# Designing a minibinder for tRNA (guanine-N(7)-)-methyltransferase

Target, from Marinobacter nauticus: MTDQNETQDTNPVTTRRGVRSFVLRQGRMTEGQKKAFDRNWAKYGLSRDNGMIDPREVFGRDNMLNLEIGFGMGKSLADMAEAAPEQDFIGVEVHLPGVGALLKEVESRGLENVRVYSIDANDVIDLCLPDACLDRVMVFFPDPWHKKKHHKRRLIQPEFVQRIRHKLRVGGILHLATDWENYAEHMLEVMSASEGFANTQEQGGYSPKPDDRPITKFEKRGESLGHGVWDLLFYRTN

Starting binder: MSEEERERRAERGARRLHRLIQEYVEEVFAGRTGLSSADWARERHGISDEEIEELFRLLPRHLAR

This is the structural model for those sequences.
């Protein structure tokens, strides 16, 4: 059964099809996102097949290195990278429209300080990044799995946080954000109990929203209680 | 040195590190620095690597939450 060209066009769900076929069908990339992906993956894309990278070689410099896990459509990551050209950014996202959207943005803005993994974040953390290579890890709005029976699916767990710890430099920052209060409470509990992390807030608890970019006075001053969004900022101590 | 003196030194060290961390966080998030925390501390505040290590060593008992 090796002749699959013409006779197998009508069998789209078989497992013998490559991952590319299922990823393209699964993703609802616009035509622009597809073109941006095809043009830009060689320049900006990182593959698990590259093995453990050396970020200094990847970026051509040894500057502050940021990782965003689950960057979604990539606007926040592109904005941060544009505002901070002396910092380097790695994004991780499995959702192909998000990867395509980010690649379109980095191309159109001419950004050179961004690289992208389009694979599971656990593989990036465990197989692709050297220990103590990151200065900041950002996990914004991870899936809350709000039903109690699904809480084991939450990304932020003690074991995952310890794997992040080993990839951060001492003094490096883990920044979490969520719009689900129950998940924010879980994140605070996990982080407060995590060896090798300390809260940036001297009294503990949630952080004011950090200013990664100039923010309006309304956003900064109007959000003192964090209605609808909770930020946590912890740093690696040892 | 007495236990009380050791505790006061740790408290002073923890507060100093906390202020440094807060300043660093603000600069990073505003995009005003591309330095790691250690390089930033050395260049902006003249703090040696040994001083930074000591500050981090003192910190966990006062700020872990």
């Amino acid at each position: 059964m090796t002749d699959q060209n013409e006779t197998q066009d009508t069998n789209p769900v078989t497992t013998r099809r490559g991952v590319r076929s299922f990823v393209l069908r699964q993703g609802r990339m616009t035509e622009g996102q597809k073109k941006a992906f095809d043009r830009n993956w060689a320049k900006y894309g990182l593959s698990r097949d590259n093995g453990m990278i050396d970020p200094r070689e990847v970026f051509g410099r040894d500057n502050m290195l940021n990782l965003e896990i689950g960057f979604g459509m990539g606007k926040s990551l592109a904005d941060m990278a544009e505002a901070a050209p002396e910092q380097d950014f790695i994004g991780v996202e499995v959702h192909l429209p998000g990867v395509g959207a980010l690649l379109k943005e980095v191309e159109s803005r001419g950004l050179e300080n961004v690289r992208v993994y389009s694979i599971d974040a656990n593989d990036v953390i465990d197989l692709c990044l050297p220990d103590a290579c990151l200065d900041r890890v950002m996990v914004f709005f991870p899936d809350p799995w709000h039903k109690k029976k699904h809480h084991k699916r939450r990304l932020i767990q003690p074991e995952f946080v310890q794997r992040i710890r080993h990839k951060l430099r001492v003094g490096g920052i883990l920044h979490l954000a969520t719009d689900w209060e129950n998940y924010a409470e879980h994140m605070l509990e996990v982080m407060s109990a995590s060896e090798g992390f300390a809260n940036t807030q001297e009294q503990g608890g949630y952080s004011p929203k950090p200013d990664d970019r100039p923010i309006t006075k309304f956003e900064k001053r109007g959000e003192s209680l964090g209605h609808g969004v909770w930020d946590l900022l912890f740093y690696r101590t040892n | 040195m007495s236990e009380e003196e050791r505790e006061r030194r740790a408290e002073r060290g923890a507060r100093r590190l906390h202020r440094l961390i807060q300043e660093y966080v603000e600069e990073v998030f505003a995009g005003r620095t591309g330095l790691s925390s250690a390089d930033w501390a050395r260049e902006r505040h003249g703090i040696s690597d040994e001083e930074i290590e000591e500050l981090f060593r003192l910190l966990p008992r006062h700020l872990a939450r």

All structures and outcomes here are computed predictions, not measurements.

## The binder's loop and surrounding helices

Binder Gly31 grazes target Gln87, while binder Phe56 rests against target Val170, Gly171, Tyr235 and Thr237. How would G31L with F56K change engagement with the target?

Result: Predicted engagement weakens, and no reliable pose emerges. Lysine may be a poor replacement for a ring on this largely nonpolar patch. The starting design remains the running best.

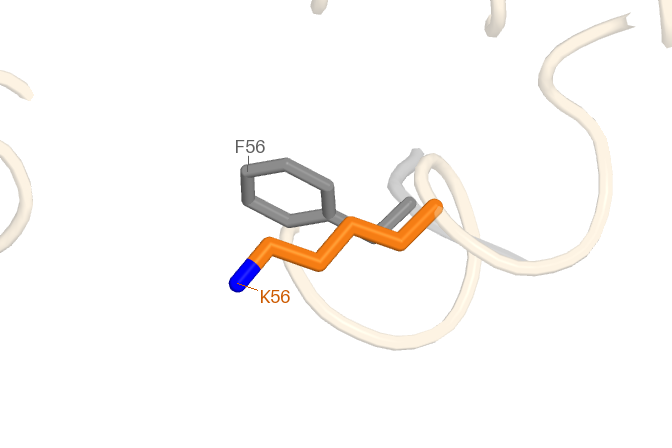
F56K, with the old binder overlaid on the new pose: old side chain gray, new orange, and target residues blue when close enough to draw, as none is here. The close-ups each come from a single predicted structure, whose polar contacts are dashed; some don't hold up in repeat predictions, and the text doesn't count them.

Binder Val28 and, faintly, Leu35 touch target Met64; binder Ser37 brushes target Val170 and Gly171. What is the predicted effect of V28W, L35Y and S37T on binding?

Result: Negative. The binder's placement is uncertain, perhaps because the larger rings crowd Met64.

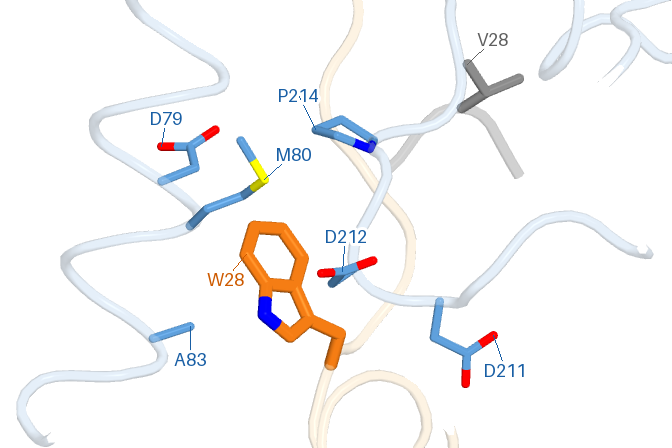
V28W, overlaid on the new pose, with target Met80, Ala83 and Asp212.

Binder Ile21 meets target Tyr235, while binder Gln22 and Gly34 hydrogen-bond to the target backbone at Thr200 and Met64, respectively. Is the I21E, Q22T, G34I design predicted to bind more strongly or more weakly than the running best?

Result: More weakly, with no settled pose. Charge at a nonpolar contact, a shorter hydrogen-bonding side chain and a stiffer loop could each contribute.

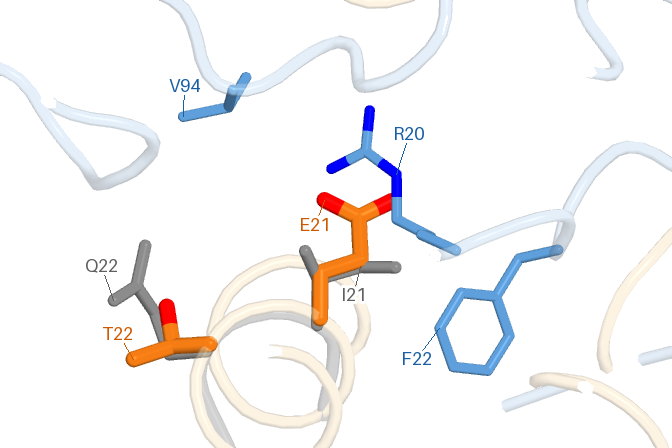
I21E and Q22T, overlaid, with target Arg20, Phe22 and Val94.

Binder Ile21 lies against target Tyr235, and binder Val28 and Leu35 lie by target Met64. What affinity change is expected from I21N, V28M and L35F?

Result: A decrease. The new contacts are unclear, but polar asparagine probably suits the tyrosine ring less than isoleucine does.

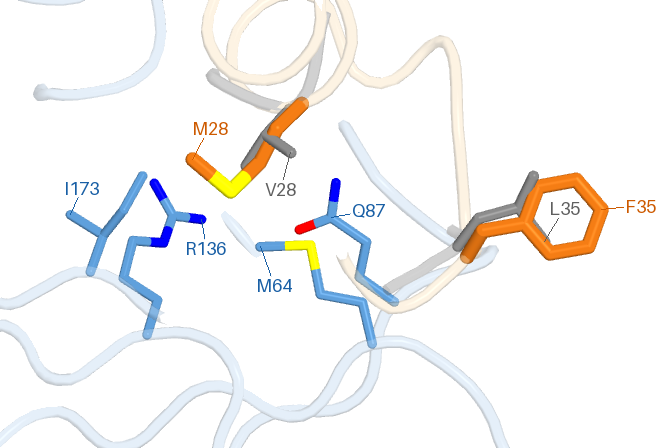
V28M and L35F with target Met64, Gln87, Arg136 and Ile173.

Binder Arg15 skims target Glu202, binder Tyr24 meets target Ile173, and binder Phe29 nestles among target Arg136, Pro210, Asp212 and Leu233. Does the R15N, Y24F, F29N design outperform the running best?

Result: No, it is predicted to underperform and lacks a dependable pose. Losing the ring at position 29 is a plausible cause.

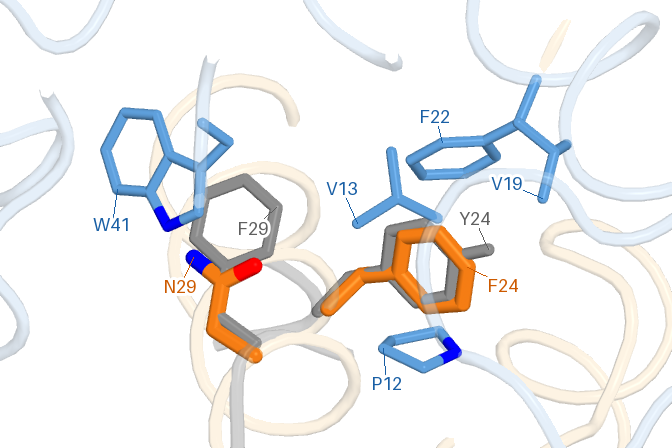
F29N and Y24F, overlaid, with target Val19, Phe22 and Trp41.

Binder Gly31 lightly touches target Gln87, as binder Ser37 does target Val170 and Gly171. How would G31V with S37N change engagement?

Result: Modelled engagement weakens, leaving the placement unresolved. These positions may have little room for larger side chains.

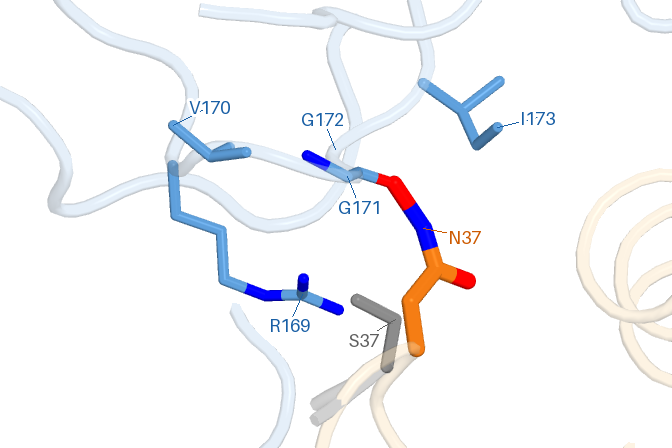
S37N with target Arg169, Val170 and Gly171.

## The first helix and its neighbours

Binder His18 lies along target Thr200 to Glu202, hydrogen-bonding to the Thr200 backbone. Binder Phe29 occupies the target's Pro210 pocket, and binder Gly34 pairs backbones with target Met64. What is the predicted effect of H18R, F29A and G34S?

Result: Negative. No convincing pose appears, possibly because alanine leaves the pocket unfilled.

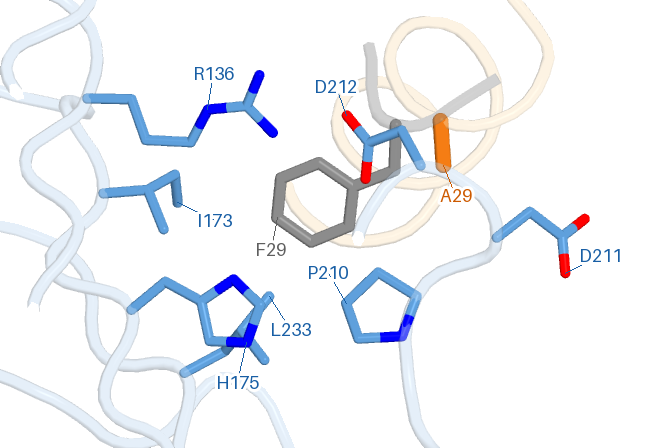
F29A with target Arg136, Pro210 and Leu233.

Again, binder His18 starts beside target Thr200, and binder Phe29 in the pocket. Is the H18R, F29Y design a stronger or weaker binder than the running best?

Result: A far stronger one in the prediction, and it becomes the running best. Binder Arg18 touches target Glu202. Binder Tyr29 stays against target Arg136, Pro210 and Leu233 and adds a hydrogen bond to target His175. Keeping the ring while giving histidine a hydroxyl partner likely helps, although neither substitution is tested alone.

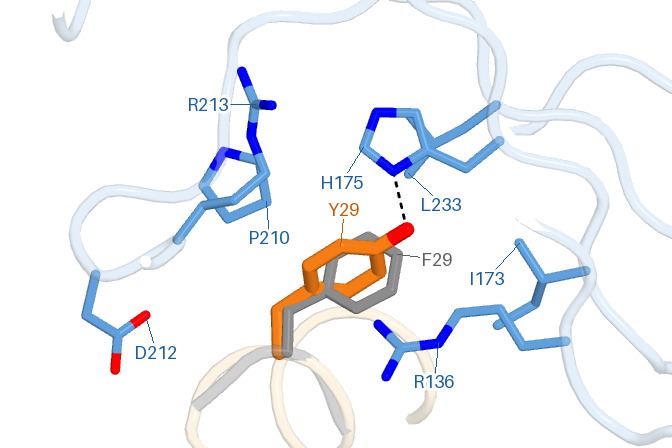
F29Y with target Arg136, His175, Pro210 and Leu233.

Binder Val25 contacts target Ile173, binder Val28 contacts target Met64 and Arg136, and binder Ser36 grazes target Asp135 and Arg169. What affinity change is expected from V25I, V28D and S36K?

Result: A large decrease, with no trustworthy pose. Aspartate may be costly to bury against methionine.

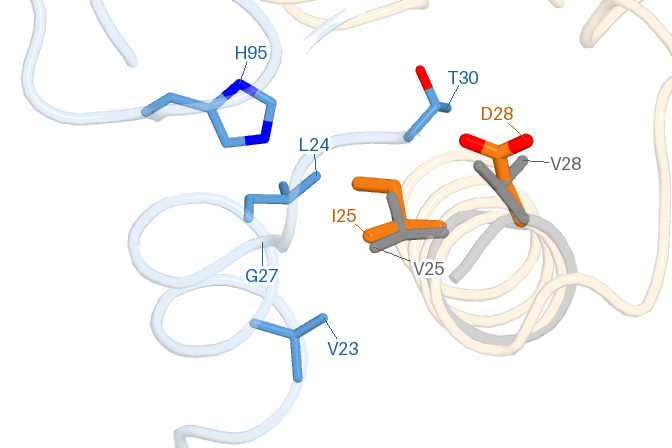
V25I and V28D, overlaid, with target Val23, Leu24 and His95.

Binder Arg18 meets target Glu202, binder Ala30 brushes target Asp212, and binder Arg65 has no lasting partner. Does the R18Q, A30Y, R65M design outperform the running best?

Result: No, predicted binding is far poorer and the pose uncertain. These sparse contacts do not explain such a loss.

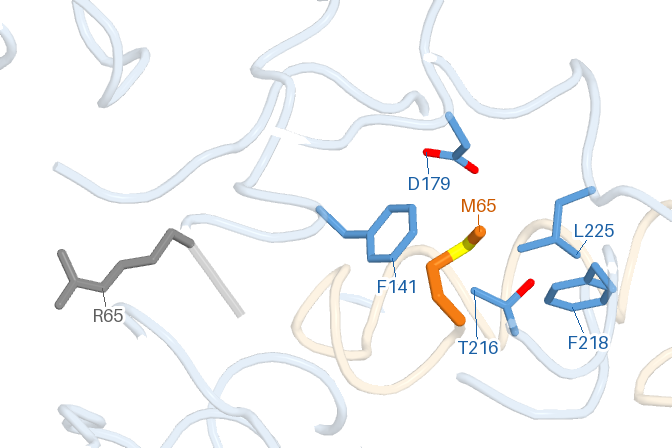
R65M, overlaid, with target Phe141, Phe218 and Leu225.

Binder Val25 and Val28 cover target Ile173 and Met64, while binder Tyr29 bonds to target His175. How would V25I, V28Q and Y29N change engagement?

Result: Predicted engagement weakens sharply, and the binder finds no clear seat. The polar replacements probably sacrifice nonpolar packing.

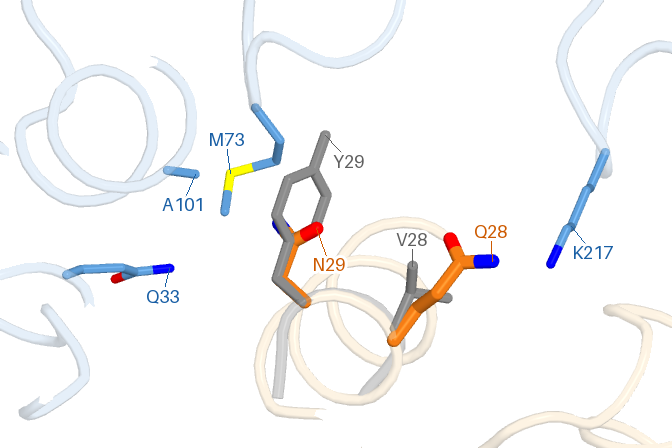
Y29N and V28Q, overlaid, with target Gln33, Met73 and Lys217.

Binder Tyr29 fills the pocket, while binder Gly34 and Leu59 meet target Met64 and Thr237, respectively. What is the predicted effect of Y29A, G34S and L59Y?

Result: Strongly negative, without a reliable pose. Alanine offers neither ring nor hydroxyl, which may account for part of the loss.

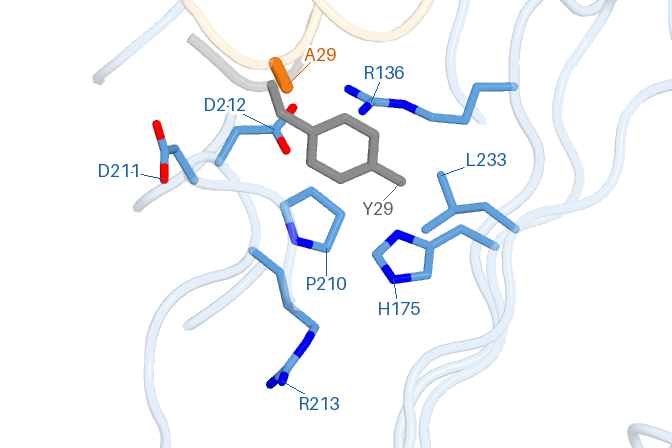
Y29A with target Arg136, His175 and Pro210.

Binder Val25 and Leu59 rest on target Ile173 and Thr237, and binder Ala30 skims target Asp212. Is the V25M, A30Y, L59I design stronger or weaker than the running best?

Result: Predicted binding is much weaker, and the contacts are unresolved. Both designs containing A30Y fare poorly, so bulk there is a suspect.

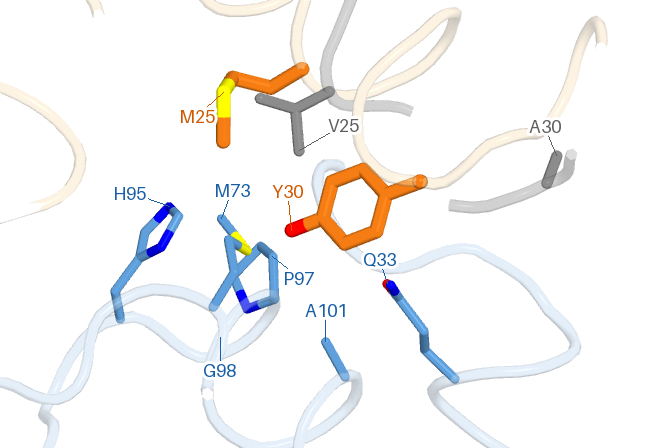
A30Y and V25M, overlaid, with target Met73, His95 and Pro97.

Binder Arg18, Val25 and Tyr29 touch target Glu202, Ile173 and the His175 pocket, respectively. What affinity change is expected from R18H, V25D and Y29V?

Result: A large decrease, with no settled placement. A charge against isoleucine and an underfilled pocket are both plausible reasons.

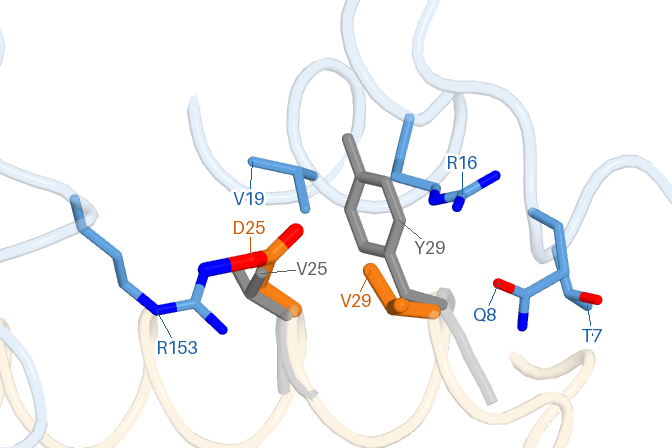
Y29V and V25D, overlaid, with target Arg16, Val19 and Arg153.

In the binder's loop, Leu35 grazes target Met64, and Ser36 grazes target Asp135 and Arg169. Does the L35D, S36N design outperform the running best?

Result: No, it is predicted to fall far short, with an uncertain pose. Such light contacts explain little; leucine might support the binder's own fold.

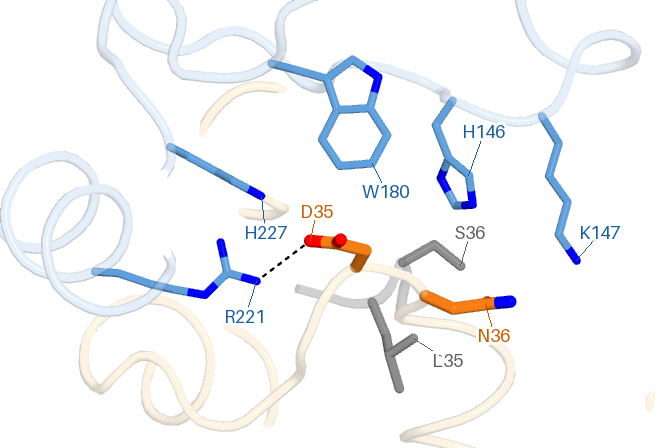
L35D and S36N, overlaid, with target His146, Trp180 and Arg221.

## The surface around target Tyr235 and Ile173

Binder Ile21 and Leu59 contact target Tyr235 and Thr237, respectively; binder Glu26 has no consistent partner. How would I21M, E26R and L59Q change engagement?

Result: Predicted engagement strengthens greatly, and all three substitutions carry forward. Binder Met21 spans target Gly171 and Tyr235, and binder Gln59 stays on Thr237. Binder Leu17 gains contact with Tyr235 as Phe56 loses it, and binder Arg18 reaches target Thr200. Binder Arg26 remains unpartnered, so no single cause stands out.

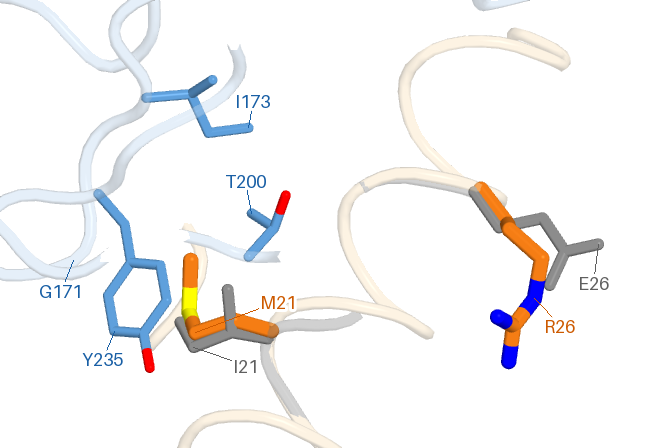
I21M and E26R with target Gly171, Ile173, Thr200 and Tyr235.

Binder Arg18 now also hydrogen-bonds to the backbone of target Asn199; binder Met21 and Gln59 touch target Tyr235 and Thr237. What is the predicted effect of reverting them through R18H, M21I and Q59L?

Result: About neutral, so the running best stands. Binder His18 meets target Gln201 and Glu202, while binder Ile21, Phe56 and Leu59 all reach Tyr235. This design differs from the start only by F29Y and E26R, suggesting that pair supplies much of the gain. Contacts do not explain Arg26's role.

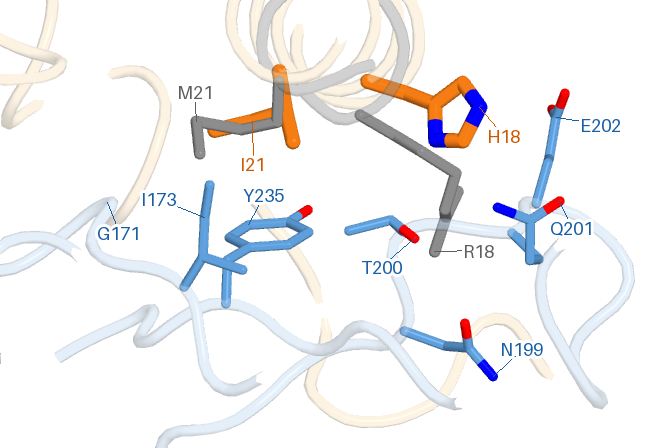
R18H and M21I with target Asn199, Glu202 and Tyr235.

Binder Tyr24 lies on target Ile173, binder Ser37 hydrogen-bonds to the backbone of target Gly171, and binder Pro60 makes no lasting contact. Is the Y24W, S37A, P60V design stronger or weaker than the running best?

Result: Stronger, by prediction, and it becomes the running best. Binder Trp24 bridges target Met64 and Ile173, binder Ala37 still touches Gly171, and binder Val60 reaches target Thr237 and Asn238. Binder Gln59 leaves Thr237 to hydrogen-bond with target Tyr235. Broader nonpolar coverage probably outweighs serine's lost bond.

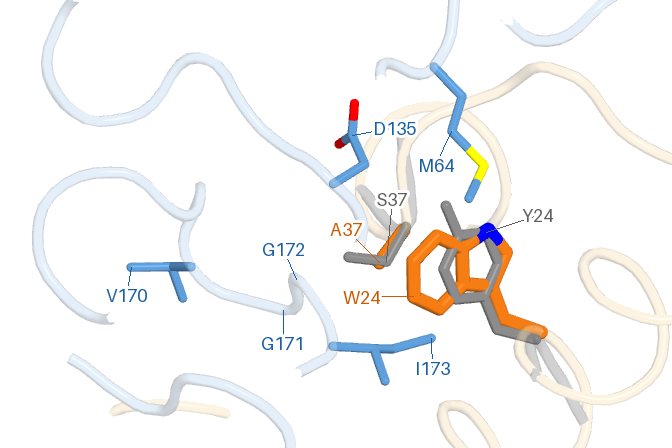
Y24W and S37A with target Met64, Gly171 and Ile173.

Binder Met21 covers target Gly171 and Tyr235, and binder Tyr29 bonds to target His175. What affinity change is expected from M21F with Y29V?

Result: A large decrease. Binder Phe21 adds contact with target Ile173 and Thr200, but binder Val29 loses target Arg136, His175 and Leu233, and binder Arg18 loses target Asn199 and Thr200. Valine is probably too short for the pocket, and phenylalanine may displace the arginine.

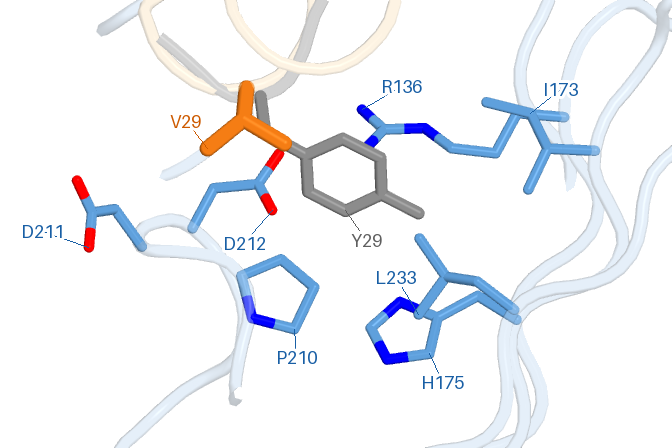
Y29V with target Arg136, His175, Pro210 and Asp212.

## The whole interface

The best design combines H18R, I21M, Y24W, E26R, F29Y, S37A, L59Q and P60V. Its interface is confidently modelled, and its predicted binding far exceeds the start's.

Final binder: MSEEERERRAERGARRLRRLMQEWVREVYAGRTGLSAADWARERHGISDEEIEELFRLQVRHLAR

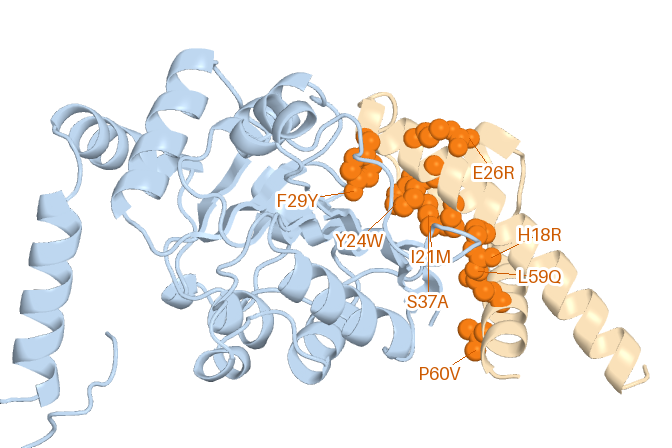
The final complex, target pale blue and binder pale orange, with substituted side chains as orange spheres.

The predictions favor tyrosine at binder position 29, filling the pocket and bonding to target His175. They favor nonpolar side chains across target Met64, Ile173 and Tyr235: binder Trp24, Val25, Val28 and Phe56, with methionine or isoleucine at 21. Binder Gln22 and Gly34 supply hydrogen bonds to the target backbone, while Ala37 and Val60 extend the packing. Position 18 appears to accept arginine or histidine, and 59 glutamine or leucine; Arg26 accompanies the best designs for unclear reasons.

Because substitutions come in groups, individual blame is tentative, but the predictions disfavor small residues at binder position 29, charged or small polar residues on the nonpolar face, added bulk at 30, and replacing the loop glycines.